Side-chain edits in a minibinder against a DinB superfamily protein

The target is a DinB superfamily protein from Bacillaceae: MNERQVFAQWRMWRGWLLELLRELPEEQWDEIPSHHANNIRWNAGHILVGWDHTVCTHLKQERMLPLRYHLLFPRDSRPEDWKENPPAKQELIMHLEQQPDKLIELSKNMLDSALEEPFLHMRTLGEMFLFHISHESLHLSVISMINKVNKNARHL

The starting minibinder, our first reference, is: SDEDDILMLDVIADLLELFDQGEPLSREQIVEYYEEALATTDNESDIAQIDSVYNEAIEMFDAGEDTAEIAFMMAQGFNPVLAAMMMRENQ

All structures and binding effects described here are computed predictions, not measurements.

For this binder, L9V with D20P and E69G is predicted to hinder binding severely. In the reference, L9 rests against target S141 and M145, D20 hydrogen-bonds to target H46 and H139, and E69 bonds to target H121. The variant cannot be placed reliably on the target. Proline and glycine remove both carboxylates and may also destabilize binder helices 1 and 4.

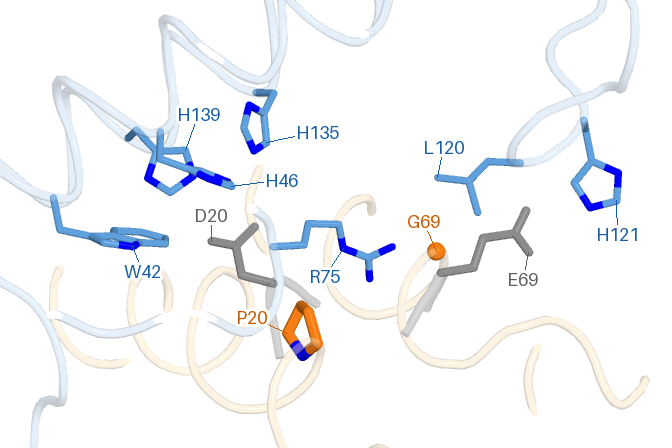
D20P and E69G overlaid on the reference pose near target H46, H121 and H139, with old side chains gray, new ones orange and target residues blue. Each close-up shows one of several predicted models, with close polar atoms joined by dashes; the description keeps to bonds found in a majority of the models.

Carrying D10L, A13Q, E17T and D20Q, the design is expected to be a far weaker binder than the reference. All four edits lie in helix 1, and no dependable complex emerges. Leucine cannot make D10's hydrogen bond to target H36, while glutamine, longer than D20 and neutral, may fit target H46 and H139 poorly.

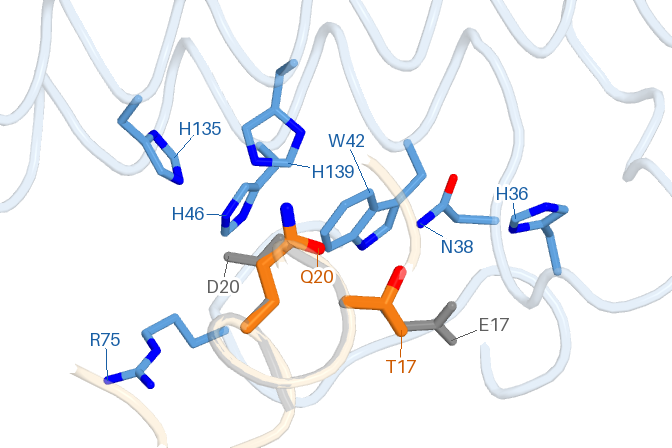
D20Q and E17T overlaid on the reference pose near target H36, H46 and H139.

The variant with F19Q, D20Y, A75W and Q76Y is predicted to be greatly impaired, and its position is uncertain. Glutamine gives up the ring that F19 lays against target R75, L120 and F131. The three new aromatics may crowd sites where smaller residues met target W42, L138 and S134.

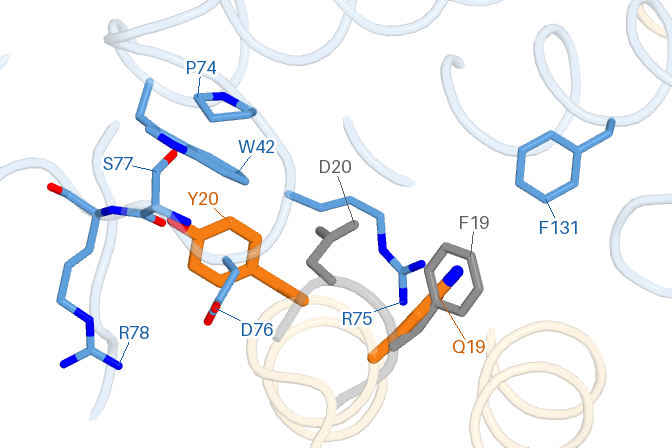
D20Y and F19Q overlaid on the reference pose near target W42, R75 and F131.

After D10S, S52E and P80A, the predicted affinity is higher, and this variant becomes the reference. D10 hydrogen-bonded to target H36, whereas serine only grazes H36 and M145. Binder positions 52 and 80 make no lasting target contact. D5's salt bridge to target K148 and D20's backbone bond to target D76 also disappear, so the contacts do not explain the gain.

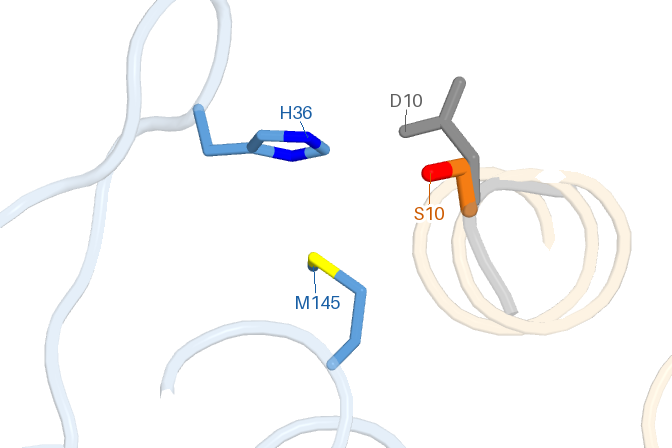
D10S beside target H36 and M145.

The mutant with F72N and Q76L is expected to bind far less avidly than the reference. From helix 4, F72 covers target F131, S134, H135 and L138, a patch that asparagine hardly reaches. L76 exchanges a hydrogen bond to target S134 for packing against S134 and L138. Helix 1 gains some packing, apparently too little to offset the lost ring and bond.

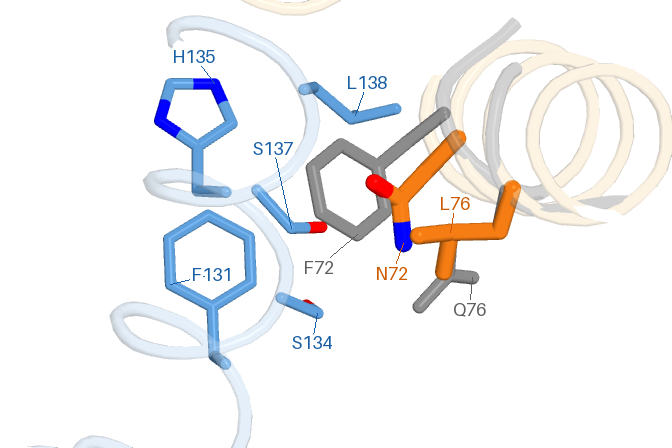
F72N and Q76L beside target F131, S134, H135 and L138.

With D14S and N55D, the modelled interface is better than the reference's, and both edits carry forward. Binder position 14 still only brushes target H36, and position 55, in helix 3, makes no persistent contact. However, binder S10 and E17 now hydrogen-bond to that histidine. Removing a nearby negative charge may help them settle there, although neither edit is tested alone.

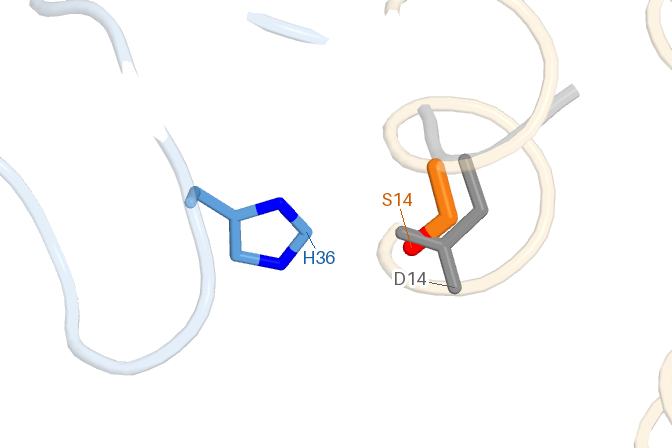
D14S beside target H36.

Combining F19Y, D20S, F72L and N79G is predicted to hinder binding greatly, leaving no trustworthy pose. Serine probably cannot bridge target H46 and H139 as D20 does. Leucine offers target F131 and H135 less surface than F72, and glycine deletes the N79 amide that bonds to target S141.

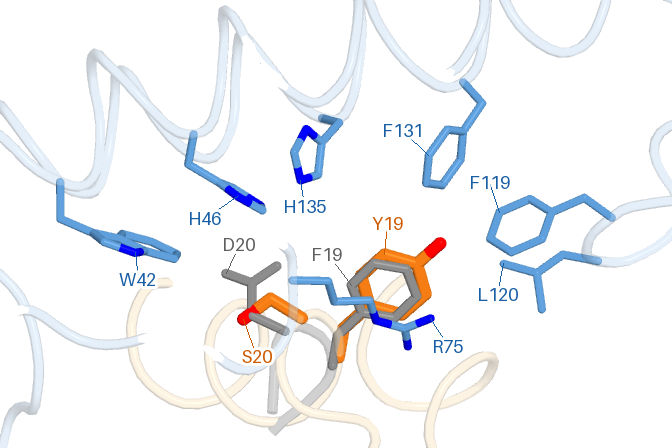
F19Y and D20S overlaid on the reference pose near target H46, L120 and F131.

Carrying D2E, Q21R and D66V, the design is predicted to be a weaker binder than the reference. E2 loses D2's salt bridge to target K148. Q21 hydrogen-bonded to target R78 and the S77 backbone; arginine instead pairs with target D76 but brings its positive charge close to R78. That repulsion may contribute, as may the loss of the S10 and E17 bonds to target H36. Binder loop position 66 stays unengaged.

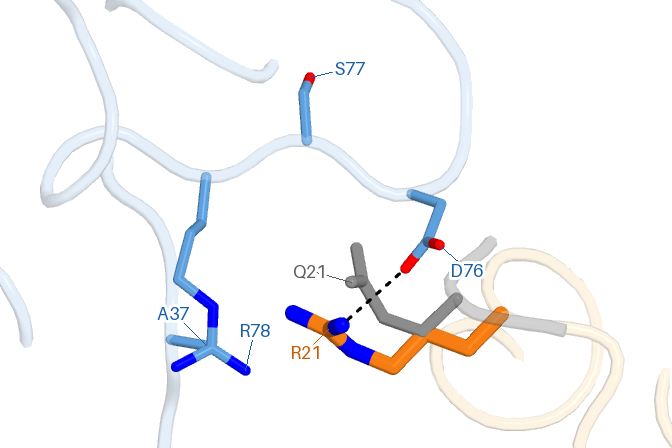
Q21R beside target D76, S77 and R78.

For A71S with M86L, the computed verdict is a roughly equivalent binder, so the reference stands. Neither helix 4 position engages the target consistently before or after, which fits the indifference.

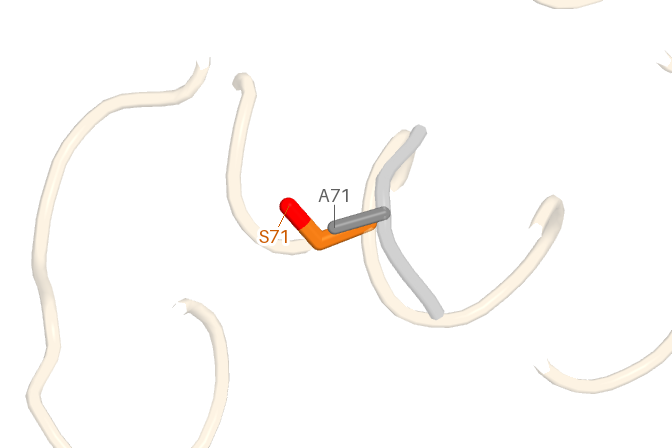
A71S, with no target residue near enough to draw.

After L16K, D20W and Q21L, the predicted affinity is much lower, and the binder finds no convincing placement. Lysine would put a charge where L16 nestles against target L138 and H139. The other edits replace a pair of hydrogen-bonding side chains with hydrophobic ones, plausibly reversing the polarity this stretch needs.

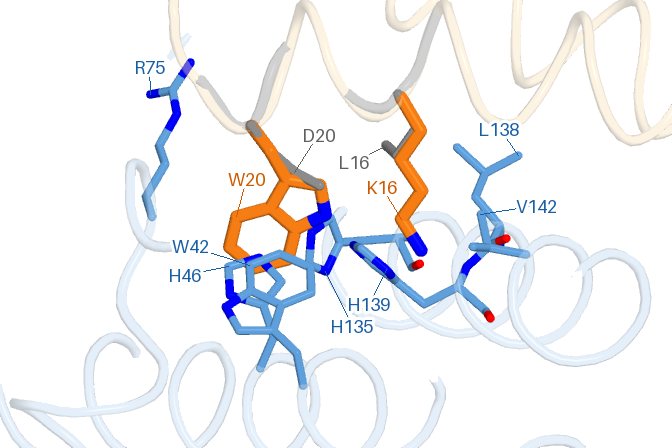
D20W and L16K overlaid on the reference pose near target W42, L138 and H139.

The mutant with D66E, F72M and Q76N is expected to bind less tightly than the reference. Methionine retains F72's contacts with target F131 and L138 but loses H135. N76 keeps the bond to target S134, and E66 merely skims target L120. A flexible chain may therefore be an incomplete substitute for the flat ring.

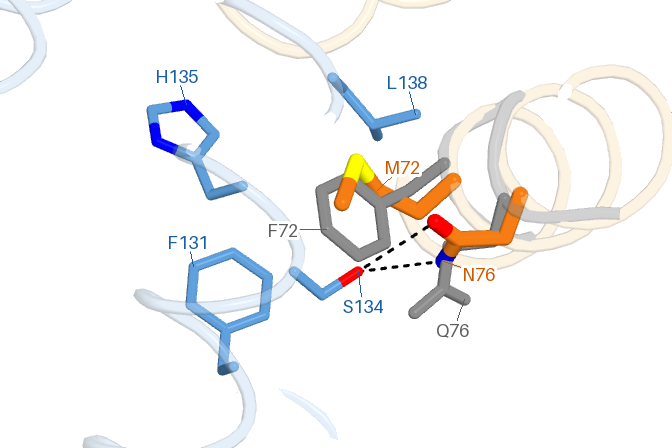
F72M and Q76N beside target F131, S134, H135 and L138.

With D2L, A13L, E69P and F72P, the modelled interface is far worse than the reference's, and its geometry is unresolved. Two prolines probably distort helix 4 while removing its contacts with target H121 and F131. Leucine cannot keep D2's salt bridge to target K148, and may be too large where A13 meets target V142.

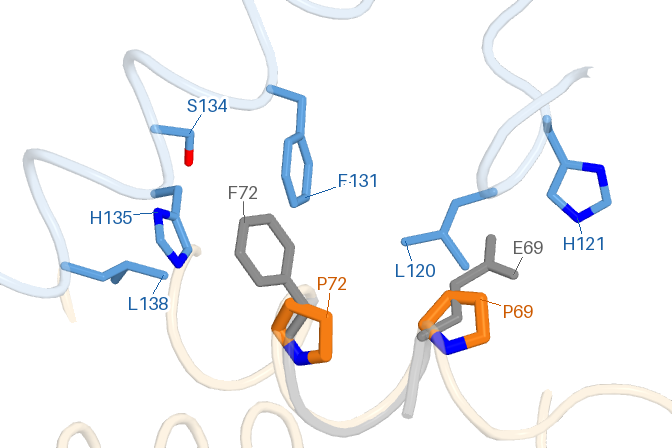
F72P and E69P overlaid on the reference pose near target H121, F131 and L138.

For this binder, D2L, A13V, D20L and D66E together are predicted to hinder binding sharply. No reliable arrangement is found. Leucine resembles D20 in shape but cannot hydrogen-bond to target H46 or H139, suggesting that polarity matters here. Losing D2's charge and enlarging A13 could also contribute.

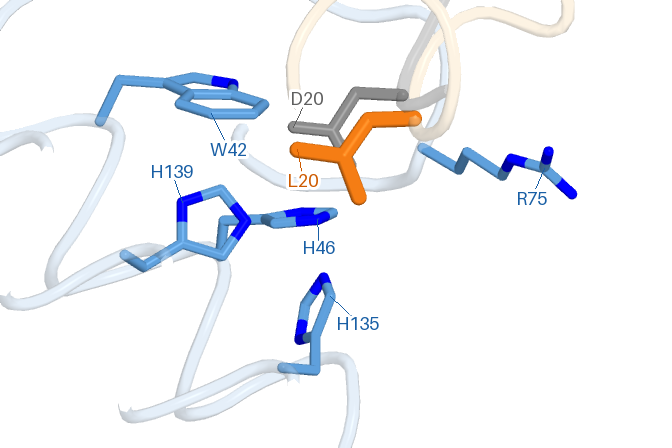
D20L overlaid on the reference pose near target W42, H46 and H139.

Carrying E17W, Q21Y, D66M and N79Y, the design is expected to be much weaker than the reference. The aromatics all find partners: W17 meets target A37, Y21 target D76 and R78, and Y79 target W13, L138 and S141. M66 scarcely reaches target L120. Yet the replaced residues' hydrogen bonds to target H36, S77, R78 and S141 are gone, and packing seems a poor replacement.

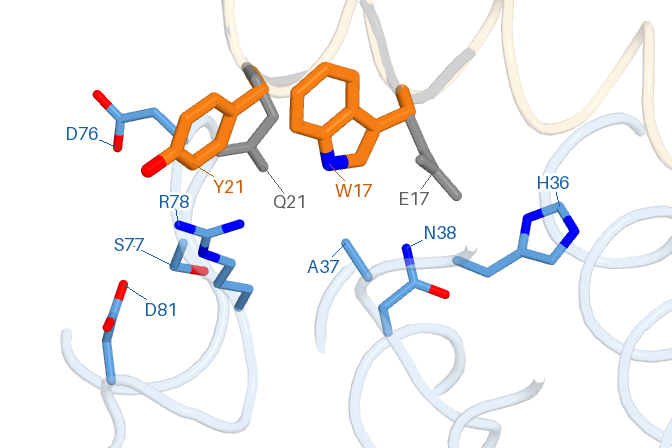
Q21Y and E17W beside target H36, A37, D76 and R78.

For I6Y, F72E, A75R and Q76F, the computed verdict is a badly impaired binder, with no settled position on the target. Charges replace F72 and A75, which face the hydrophobic patch around target F131 and L138, and burying them is probably costly. Phenylalanine cannot keep Q76's bond to target S134, and tyrosine adds bulk where I6 leans on target K148.

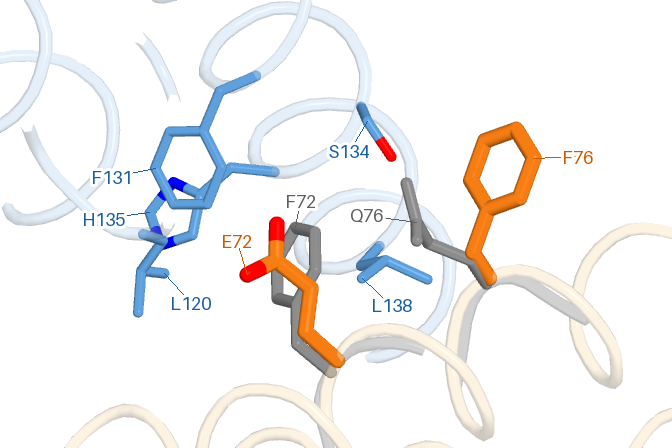
F72E and Q76F overlaid on the reference pose near target F131, S134 and L138.

After L7E, V53I, A71S and L82F, the predicted affinity is higher, and this variant becomes the reference. None of these positions, spread over helices 1, 3 and 4, holds a target contact before or after, though binder L9 gains packing against target S144. An indirect effect on the binder's helices is possible, but the contacts do not reveal which edit matters.

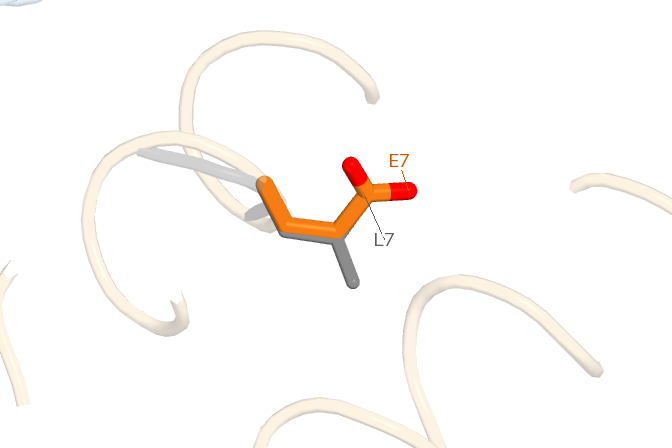
L7E, with no target residue close enough to show.

The mutant with L16P, F19L, Q21D and E69D is expected to bind far less avidly than the reference. The binder shifts on the target. P16 loses the packing against target L138 and H139 and may kink helix 1, while L19 meets target R75 and F119 instead of L120 and F131. The shorter D21 and D69 give up the hydrogen bonds to target S77 and H121, and binder I6 and L9 come away from target K148.

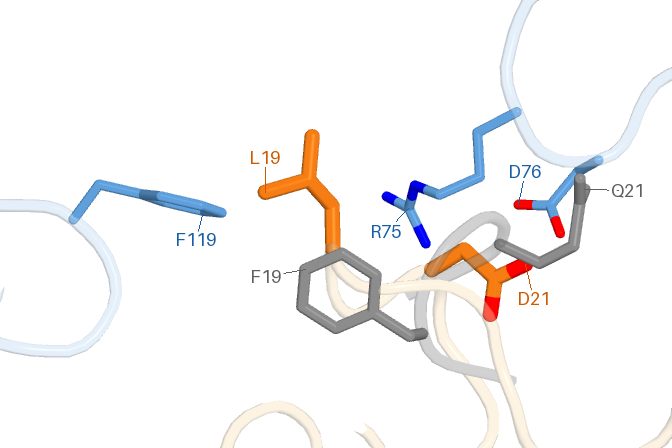
F19L and Q21D near target R75, D76 and F119, with the reference binder overlaid on the new pose.

The best design carries L7E, D10S, D14S, S52E, V53I, N55D, A71S, P80A and L82F. Its interface is modelled with confidence, and it is predicted to bind far better than the start: SDEDDIEMLSVIASLLELFDQGEPLSREQIVEYYEEALATTDNESDIAQIDEIYDEAIEMFDAGEDTAEISFMMAQGFNAVFAAMMMRENQ

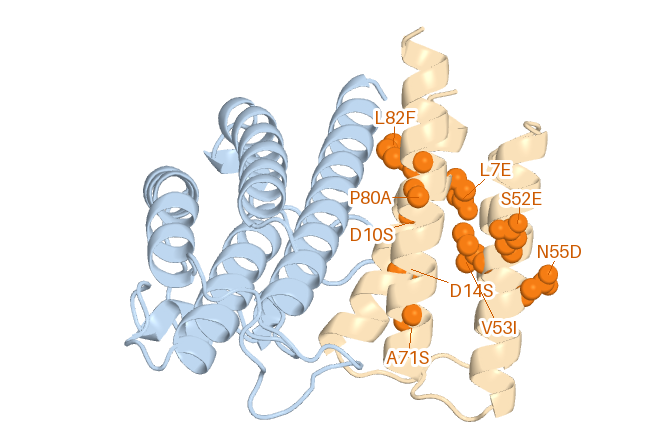
The final complex, with the target pale blue, the binder pale orange and side chains that differ from the start as orange spheres.

The predictions favor an interface carried by binder helices 1 and 4, although every variant combines edits, so each position's preference is an inference. The hydrophobic part has phenylalanine rings at binder 19 and 72 around target F131, leucine at 9 against target M145, leucine at 16 against target L138, and small alanines at 13 and 75. Among the polar residues, aspartate at binder 20 seems to suit target W42 and H46, since every variant replacing it loses a reliable pose. The favored design also keeps hydrogen bonds from S10 and E17 to target H36, Q21 to the target S77 backbone, E69 to target H121, Q76 to target S134 and N79 to target S141.

The predictions disfavor prolines in the contacting helices, charges against the hydrophobic patch, and bulky aromatics in place of hydrogen-bonding side chains. They favor keeping the central contacts intact and refining the edges, as with serines at binder 10 and 14 near target H36, along with positions outside the interface.